Nanobody substitutions against a Caldilineaceae nucleotidyltransferase domain

A phenylalanine on a helix, just after a valine-valine-proline loop, was the landmark of this site on a nucleotidyltransferase domain-containing protein from unclassified Caldilineaceae. On one side of this hydrophobic patch lay a group of aspartates, and on the other, arginines. All structures and outcomes described here were predicted by computation, and none was measured in an experiment.

Target sequence: MPFDTSVLDEAIERRSKRLEEERKRLFAQTISLLDKHSCHFGIRSAYIFGSLAQPRRFREHSDVDIAIETSRPELLTEAIGRFSSLLERDVDLVDLSVVPFADRIRREGVPWTPKSS

Starting nanobody: EVQLQASGGGLVQAGGSLRLSCAASGRISRRSMLAWFRQAPGKEREFVTAIMWRKDITSYTDSVKGRFTISRDNAKNTVYLEMNSLKPEDTAVYYCATGDYTSSVSGDWYNAFKYWGQGTQVTVSS

In silico complex, binder last:
């Protein structure tokens, strides 16, 4: 047997564990940014969706996908840029009022709401 | 700039099937959504279905759920509409359109679809 599959299996498991650890860290960072900046950007509620919201589906190049209900949609492009810069990763902010996907995203996403003042 | 070409329309008996294609030329951003709309004679254009270009998120109007399926092939820059169990009320010109779900400030999601293809006629005889 010229190749030991146990070494490859361990390498695959180690990489998977690092990616899942990064997913959890990035998820927490995303929550923190929403907590800190939602008032400024008028974000009334959000849903984290896509691979960031799904255990073991996060990949090295995955986007941060957030759907929002916002009172200030004119700030959406600025918010995308701010969050992308702070997370050092591509961010999609999806305004639920301008897409035909709202029901599905609300069903499948992880909800976030502002903390009560 | 994106140019869209819809094809695959035709005449079919009620209960039949058709598959429409929408081929895109030009740049489709990763934040794009593609949709099918239709317009019957004397009626306003209406939404049928949409899909996000880089994510497996779809939406369907109620009257086509379970009968129509939207899909995409990113390598071919193409979306498809598979229409089954066709009814005479599905008779319309079908249009594909694309828009960016991160650029609109209007709050009317129909306005997010900025690029439209030529339509393809679907006629369902009873």
């Amino acid at each position: 047997m010229p190749f030991d599959t146990s070494v490859l299996d361990e390498a695959i498991e180690r990489r998977s564990k690092r990616l899942e650890e990064e997913r959890k860290r990035l998820f927490a960072q995303t929550i923190s940014l929403l907590d800190k900046h939602s008032c400024h950007f008028g974000i009334r509620s959000a849903y984290i969706f896509g691979s960031l919201a799904q255990p073991r589906r996060f990949r090295e190049h995955s986007d941060v996908d957030i759907a929002i209900e916002t009172s200030r949609p004119e700030l959406l492009t600025e918010a995308i840029g701010r969050f992308s810069s702070l997370l050092e990763r591509d961010v999609d902010l999806v305004d639920l009022s301008v897409v035909p996907f709202a029901d599905r995203i609300r069903r499948e996403g992880v909800p976030w709401t502002p903390k009560s003042s | 700039e994106v140019q869209l070409q819809a094809s695959g329309g035709g005449l079919v008996q009620a209960g039949g099937s058709l598959r429409l294609s929408c081929a895109a030329s030009g740049r489709i951003s990763r934040r794009s959504m593609l949709a099918w709309f239709r317009q019957a004679p004397g009626k306003e254009r209406e939404f049928v279905t949409a899909i996000m270009w880089r994510k497996d998120i779809t939406s369907y109007t109620d009257s086509v759920k379970g009968r129509f399926t939207i899909s995409r092939d990113n390598a071919k820059n193409t979306v498809y509409l598979e229409m089954n169990s066709l009814k005479p009320e599905d008779t319309a010109v079908y249009y594909c359109a694309t828009g960016d779900y991160t650029s609109s400030v209007s709050g009317d999601w129909y306005n997010a679809f900025k690029y439209w293809g030529q339509g393809t006629q679907v006629t369902v005889s009873s």

Residues are numbered sequentially along each chain, without an antibody numbering scheme. In the starting model, the binder's CDR2 lay against the target's landmark F101, while CDR3 covered the target's V98, V99 and P100. Basic residues from CDR1 and CDR2 met the target's D63, D65, D90 and D92. Each step was made on the working design, meaning the best design up to that point, and was compared with it.

Step 1. V105F enlarged a CDR3 valine of the binder that had no steady contact with the target. The substitution was computed to be about neutral, and the working design kept its valine. The new ring only grazed the target's V98, while the binder's I57 shifted from target R104 to F49. The extra hydrophobic surface probably found too little to bury itself against.

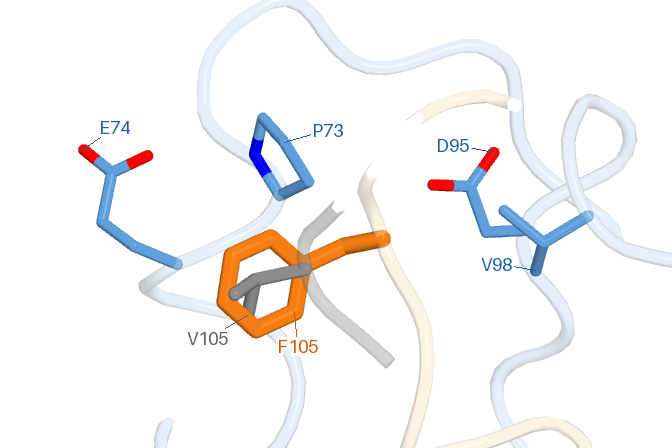
V105F near target P73, E74, D95 and V98, with the old side chain in gray, the new one in orange and the target's residues in blue. Throughout, dashed lines are the polar contacts of just the one model drawn; only those that persist from model to model count as bonds in the text.

Step 2. I57V and S59W were made together in CDR2. The binder's I57 had rested against target F101 and R104, and S59 had touched P100 and F101 while hydrogen bonding to the P100 backbone. The pair was computed to be unfavorable and was dropped. W59 spread over the target's F49, F101, R104 and I105 but lost the hydrogen bond, and V57 touched only F49. The binder's M52 also left F101, and its K65 came near the like-charged target R104. The tryptophan may have crowded its neighbors out of place, although the two substitutions could not be judged separately.

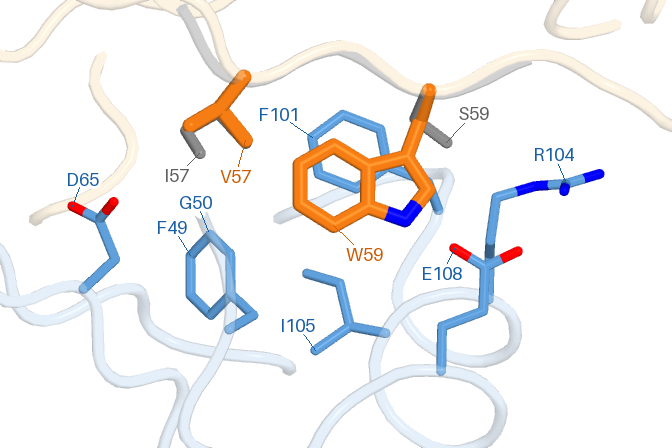
S59W and I57V beside target F49, F101, R104 and I105, with the old binder laid onto the new pose.

Step 3. Y101D replaced a CDR3 tyrosine of the binder that had hydrogen bonded to target D92 and lain against D92, V94 and V99. This was computed to be strongly unfavorable, and the tyrosine stayed. The variant could not be placed reliably on the target, so its contacts were unknown. A short, negative side chain would plausibly both uncover the valines and repel D92.

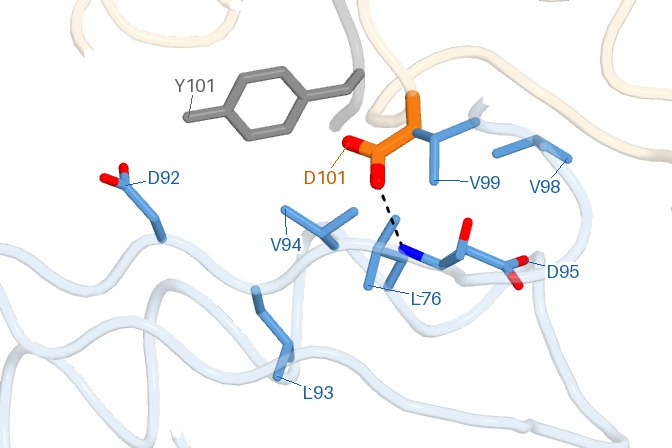
Y101D with target D92, V94, D95 and V99.

Step 4. I51P put a proline in CDR2, where the binder's isoleucine had only brushed target F101. Computed to be highly unfavorable, it was discarded. No trustworthy complex emerged. Proline lacks a backbone amide hydrogen and restricts the chain's shape, so it may have distorted the segment that presented the binder's A50 and M52 to the target.

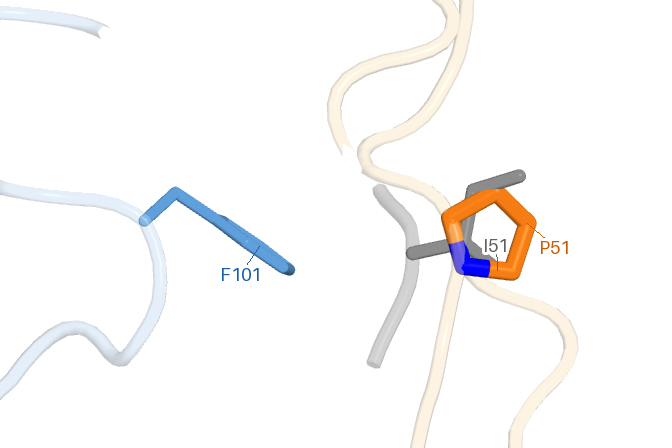
I51P near target F101.

Step 5. I57F gave the binder an aromatic ring in place of the CDR2 isoleucine that touched target F101 and R104. The substitution was computed to be favorable and entered the working design. F57 kept both partners and added the target's F49 and I105. Nearby, the binder's M33 and A50 reached target P100 and its T58 made a backbone hydrogen bond to R104, though a few contacts elsewhere lapsed. The ring probably filled a hydrophobic hollow that isoleucine had only partly occupied.

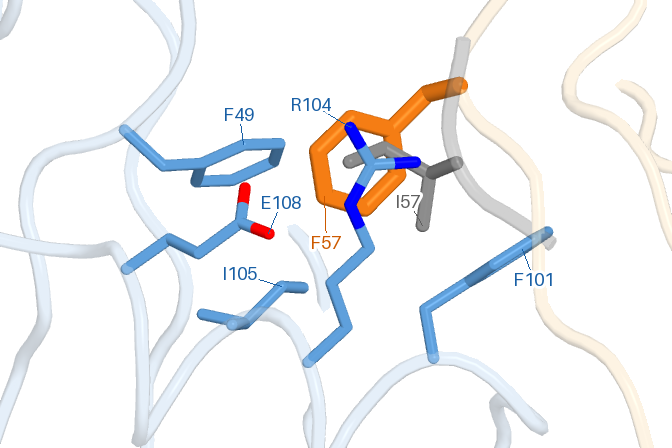
I57F among target F49, F101, R104 and I105.

Step 6. M52L in CDR2 was combined with Y101R in CDR3. The binder's M52 had touched target F49, V94 and F101. Its Y101 had met D92, V94 and V99, with a hydrogen bond to D92 and a backbone-to-backbone one to D95. Together they were computed to be strongly unfavorable, and neither was kept. L52 retained only target F101. R101 formed a salt bridge with D92 and still touched V94, but lost V99 and the bond to D95. The new charge pair apparently did not make up for thinner hydrophobic packing, though the blame could not be divided.

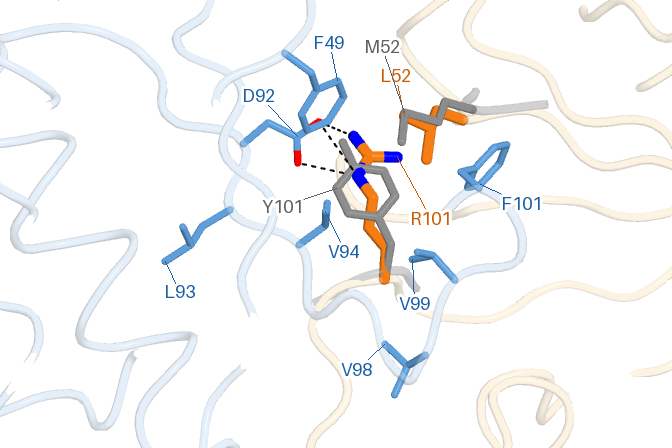
Y101R and M52L with target F49, D92, V94, V99 and F101.

Step 7. S59T in CDR2 came with S103R in CDR3. The binder's S59 had hydrogen bonded to the backbone of target P100 and touched F101, whereas S103 had only skimmed V98. This combination was computed to be favorable, so both were carried forward. T59 gave up the hydrogen bond but sat against both P100 and F101, and R103 remained at the fringe of V98. Threonine's added methyl group offered a possible explanation, but a contribution from the arginine could not be excluded.

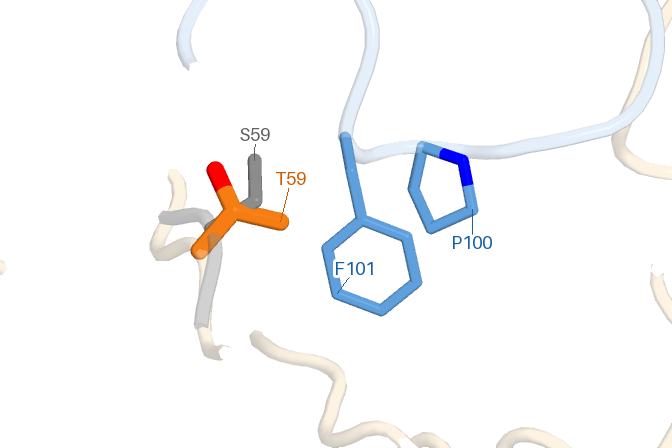
S59T beside target P100 and F101.

Step 8. Y101T and A112S both altered CDR3. The binder's Y101 had hydrogen bonded to target D92 and touched D92, V94 and V99, while A112 had rested on V98. The result was computed to be unfavorable, leaving the working design unchanged. T101 kept the valines and made a backbone hydrogen bond with target D95, but did not reach D92. S112 added a hydrogen bond to the V98 backbone. Among the binder's arginines, R54 gained salt bridges to target D63 and D90, while R31 lost its links to V91 and D92. Losing the tyrosine's reach was one plausible cost.

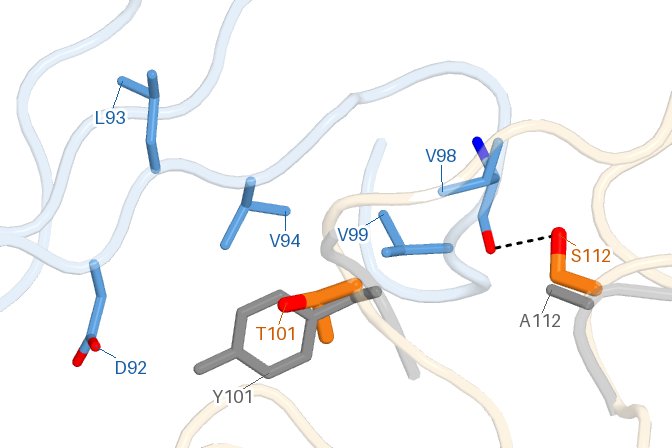
Y101T and A112S with target D92, V94, V98 and V99.

Step 9. Y110E was paired with A112S, both in CDR3. The binder's Y110 had made no lasting target contact, and A112 had lain against target V98. The pair was computed to be favorable and joined the working design. S112 held on to V98 and hydrogen bonded to its backbone, while E110 stayed clear of the target. The binder's R31 again lost target V91 and D92, suggesting that those links were dispensable. The serine's hydrogen bond was the visible gain, but the glutamate may have helped in a way the contacts did not show.

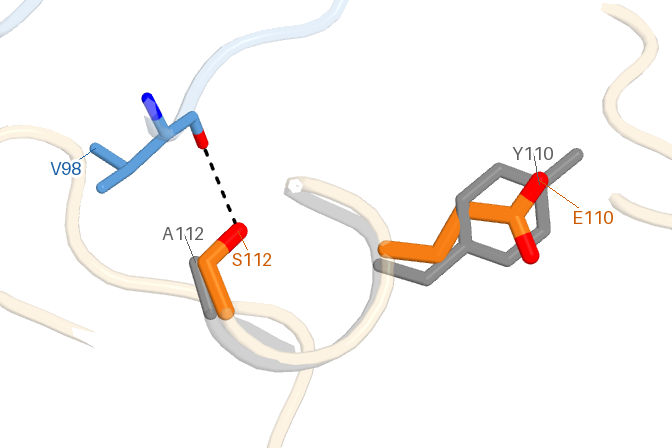
A112S and Y110E near target V98.

Step 10. Y101T was made alone. The binder's tyrosine had touched target D92 and V94, hydrogen bonding to D92 and, through its backbone, to D95. The substitution was computed to be unfavorable and was set aside. T101 touched V94 and V99 and preserved the backbone bond, but lost D92, and the binder's T102 left target L76. This implicated the threonine in step 8 as well. Tyrosine probably suited the position because it offered both a broad ring for V94 and a distant hydroxyl for D92.

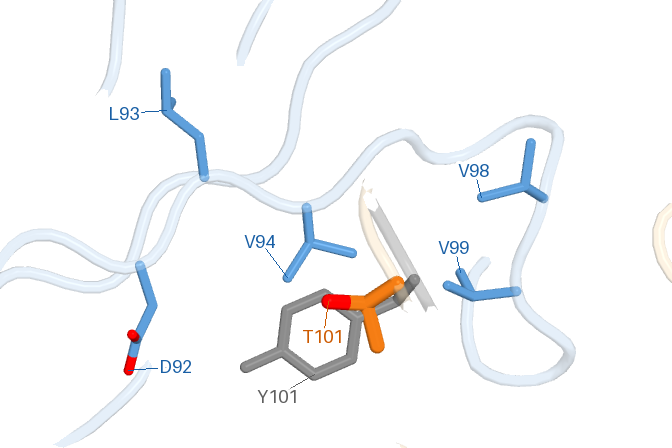
Y101T with target D92, V94 and V99.

Step 11. T59S and R103S restored the binder's original serines. T59 had lain against target P100 and F101, and R103 had just grazed V98. Going back was computed to be unfavorable, so T59 and R103 remained. S59 regained its hydrogen bond to the P100 backbone but lost its packing against that proline, and S103 stayed marginal. The binder's R31 recovered target V91 and D92, while its Y101 lost the bond to D95. Restored polar contacts thus did not ensure a better design. The result agreed with step 7, again without separating the two positions.

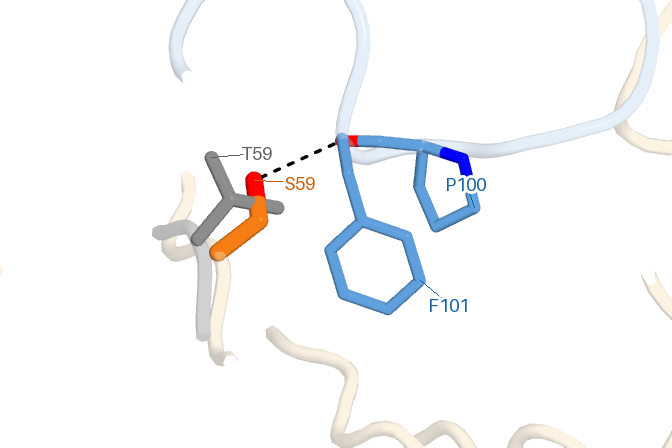
T59S beside target P100 and F101.

Step 12. K55H changed the binder's CDR2 lysine, which had touched target D65 and formed salt bridges with D65 and D92. The exchange was computed to be markedly unfavorable, and lysine was retained. H55 managed only a hydrogen bond to D92. In CDR3, the binder's Y101 lost its bond to target D95 and S104 left P73. Shorter and mostly uncharged at neutral pH, histidine probably could not bridge the aspartates as lysine had.

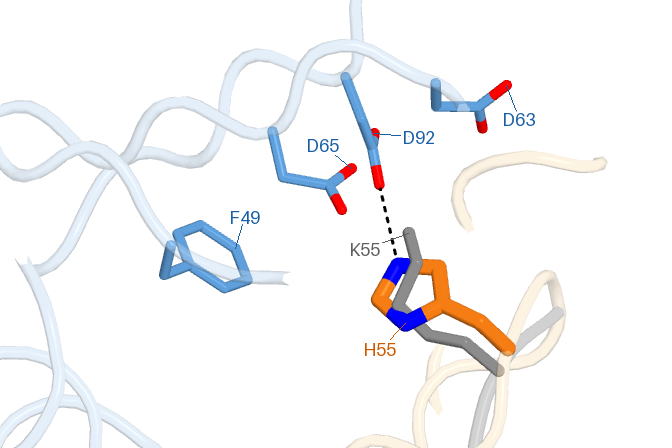
K55H facing target D63, D65 and D92.

Step 13. R30S in CDR1 accompanied F113Y in CDR3. The binder's R30 had formed salt bridges with target D63 and D90, and F113 had rested on P100. These substitutions were computed to be strongly unfavorable and were not adopted. The model gave no dependable binding arrangement. Removing a positive charge beside the aspartates could have been responsible, as could adding a hydroxyl near the hydrophobic loop, or both.

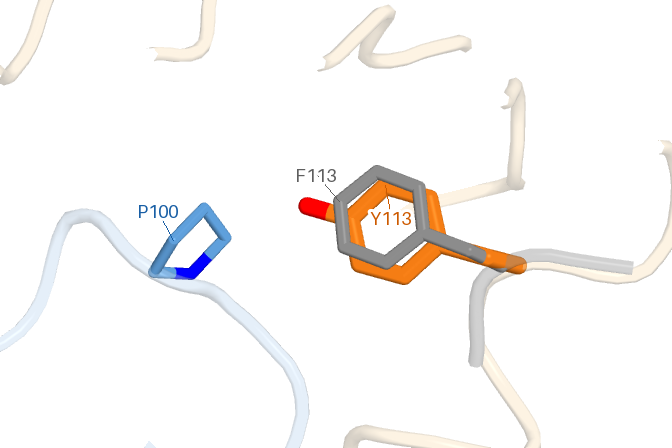
F113Y near target P100.

Step 14. F57T put a small polar residue in place of the binder's CDR2 ring, which had contacted target F49, F101, R104 and I105. It was computed to be highly unfavorable, and F57 stayed. T57 touched only F101, and polar contacts gained by the binder's R31 and T58 did not compensate. With phenylalanine ahead of isoleucine, and valine part of an unfavorable pair, the position seemed to reward hydrophobic bulk.

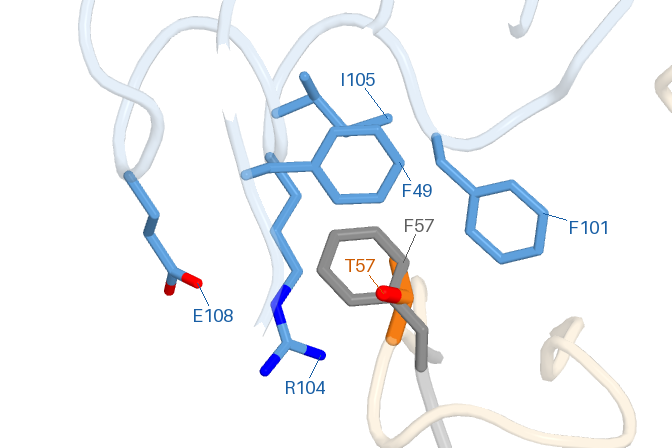
F57T among target F49, F101, R104 and I105.

Step 15. W109F shrank the binder's CDR3 tryptophan, which had covered target V98, V99 and P100. The smaller ring was computed to be unfavorable and was not taken up. F109 touched the same residues, so its partners alone did not explain the result. Elsewhere, the binder's Y101 lost its bond to target D95 and T102 left L76, hinting that the larger ring helped hold CDR3 in position.

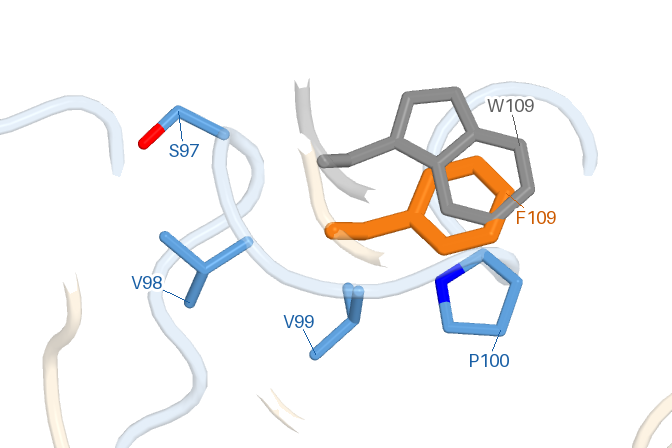
W109F against target V98, V99 and P100.

Step 16. A50Y enlarged the binder's CDR2 alanine, which had sat against target F101. Computed to be strongly unfavorable, the tyrosine was rejected. The complex could not be modelled with confidence. The alanine probably occupied a tight space where a ring would collide with the target or with neighboring binder residues.

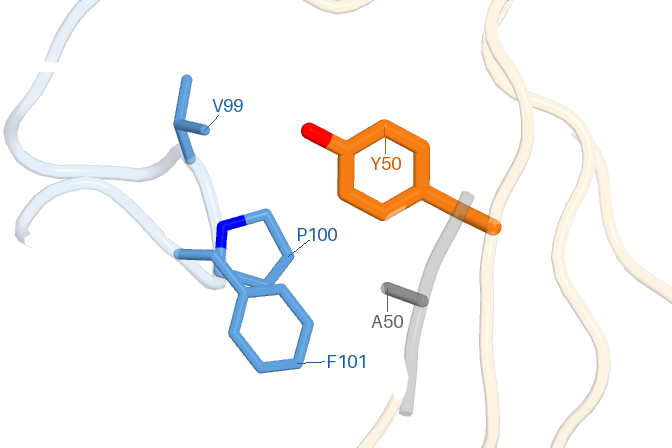
A50Y near target V99, P100 and F101.

The best design overall came from step 9 and carried I57F, S59T, S103R, Y110E and A112S. It was computed to be far more favorable than the start, with a confidently predicted interface.

Final nanobody: EVQLQASGGGLVQAGGSLRLSCAASGRISRRSMLAWFRQAPGKEREFVTAIMWRKDFTTYTDSVKGRFTISRDNAKNTVYLEMNSLKPEDTAVYYCATGDYTRSVSGDWENSFKYWGQGTQVTVSS

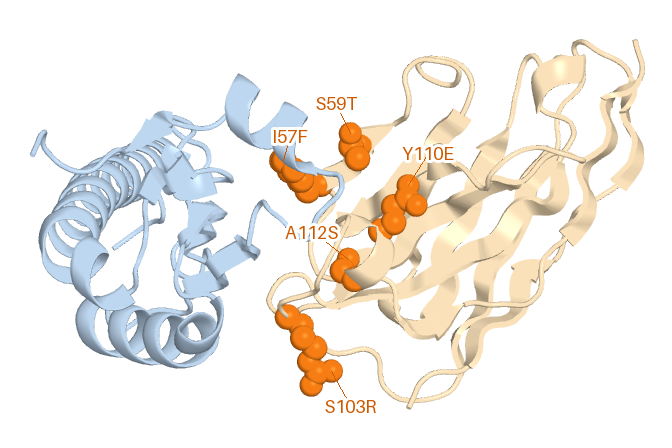
The whole final complex, with the target in pale blue, the binder in pale orange and the side chains that differ from the start as orange spheres.

For this target, the predictions favored close hydrophobic packing around its F101. That meant a large aromatic at binder position 57, reaching target F49, R104 and I105, and a small residue at 50. Methionine at 52 and threonine at 59 also belonged to the preferred set, though neither was tested alone. Along the target's V98 to P100 loop, the predictions favored the binder's W109, accompanied by F113 and by S112 bonding to the backbone. At the target's aspartates, they favored long positive side chains, clearly K55 and probably R30, with the binder's Y101 spanning target D92 and V94. The binder's R103 and E110 arrived in favorable pairs but had no evident role at the interface.

The predictions argued against proline at binder position 51, a bulky residue at 50 and possibly at 59, and smaller side chains at 55, 57, 101 or 109. They especially disfavored a negative charge at binder position 101, facing the target's D92, and they did not reward new salt bridges or hydrogen bonds in designs that gave up the packing of the key aromatic rings.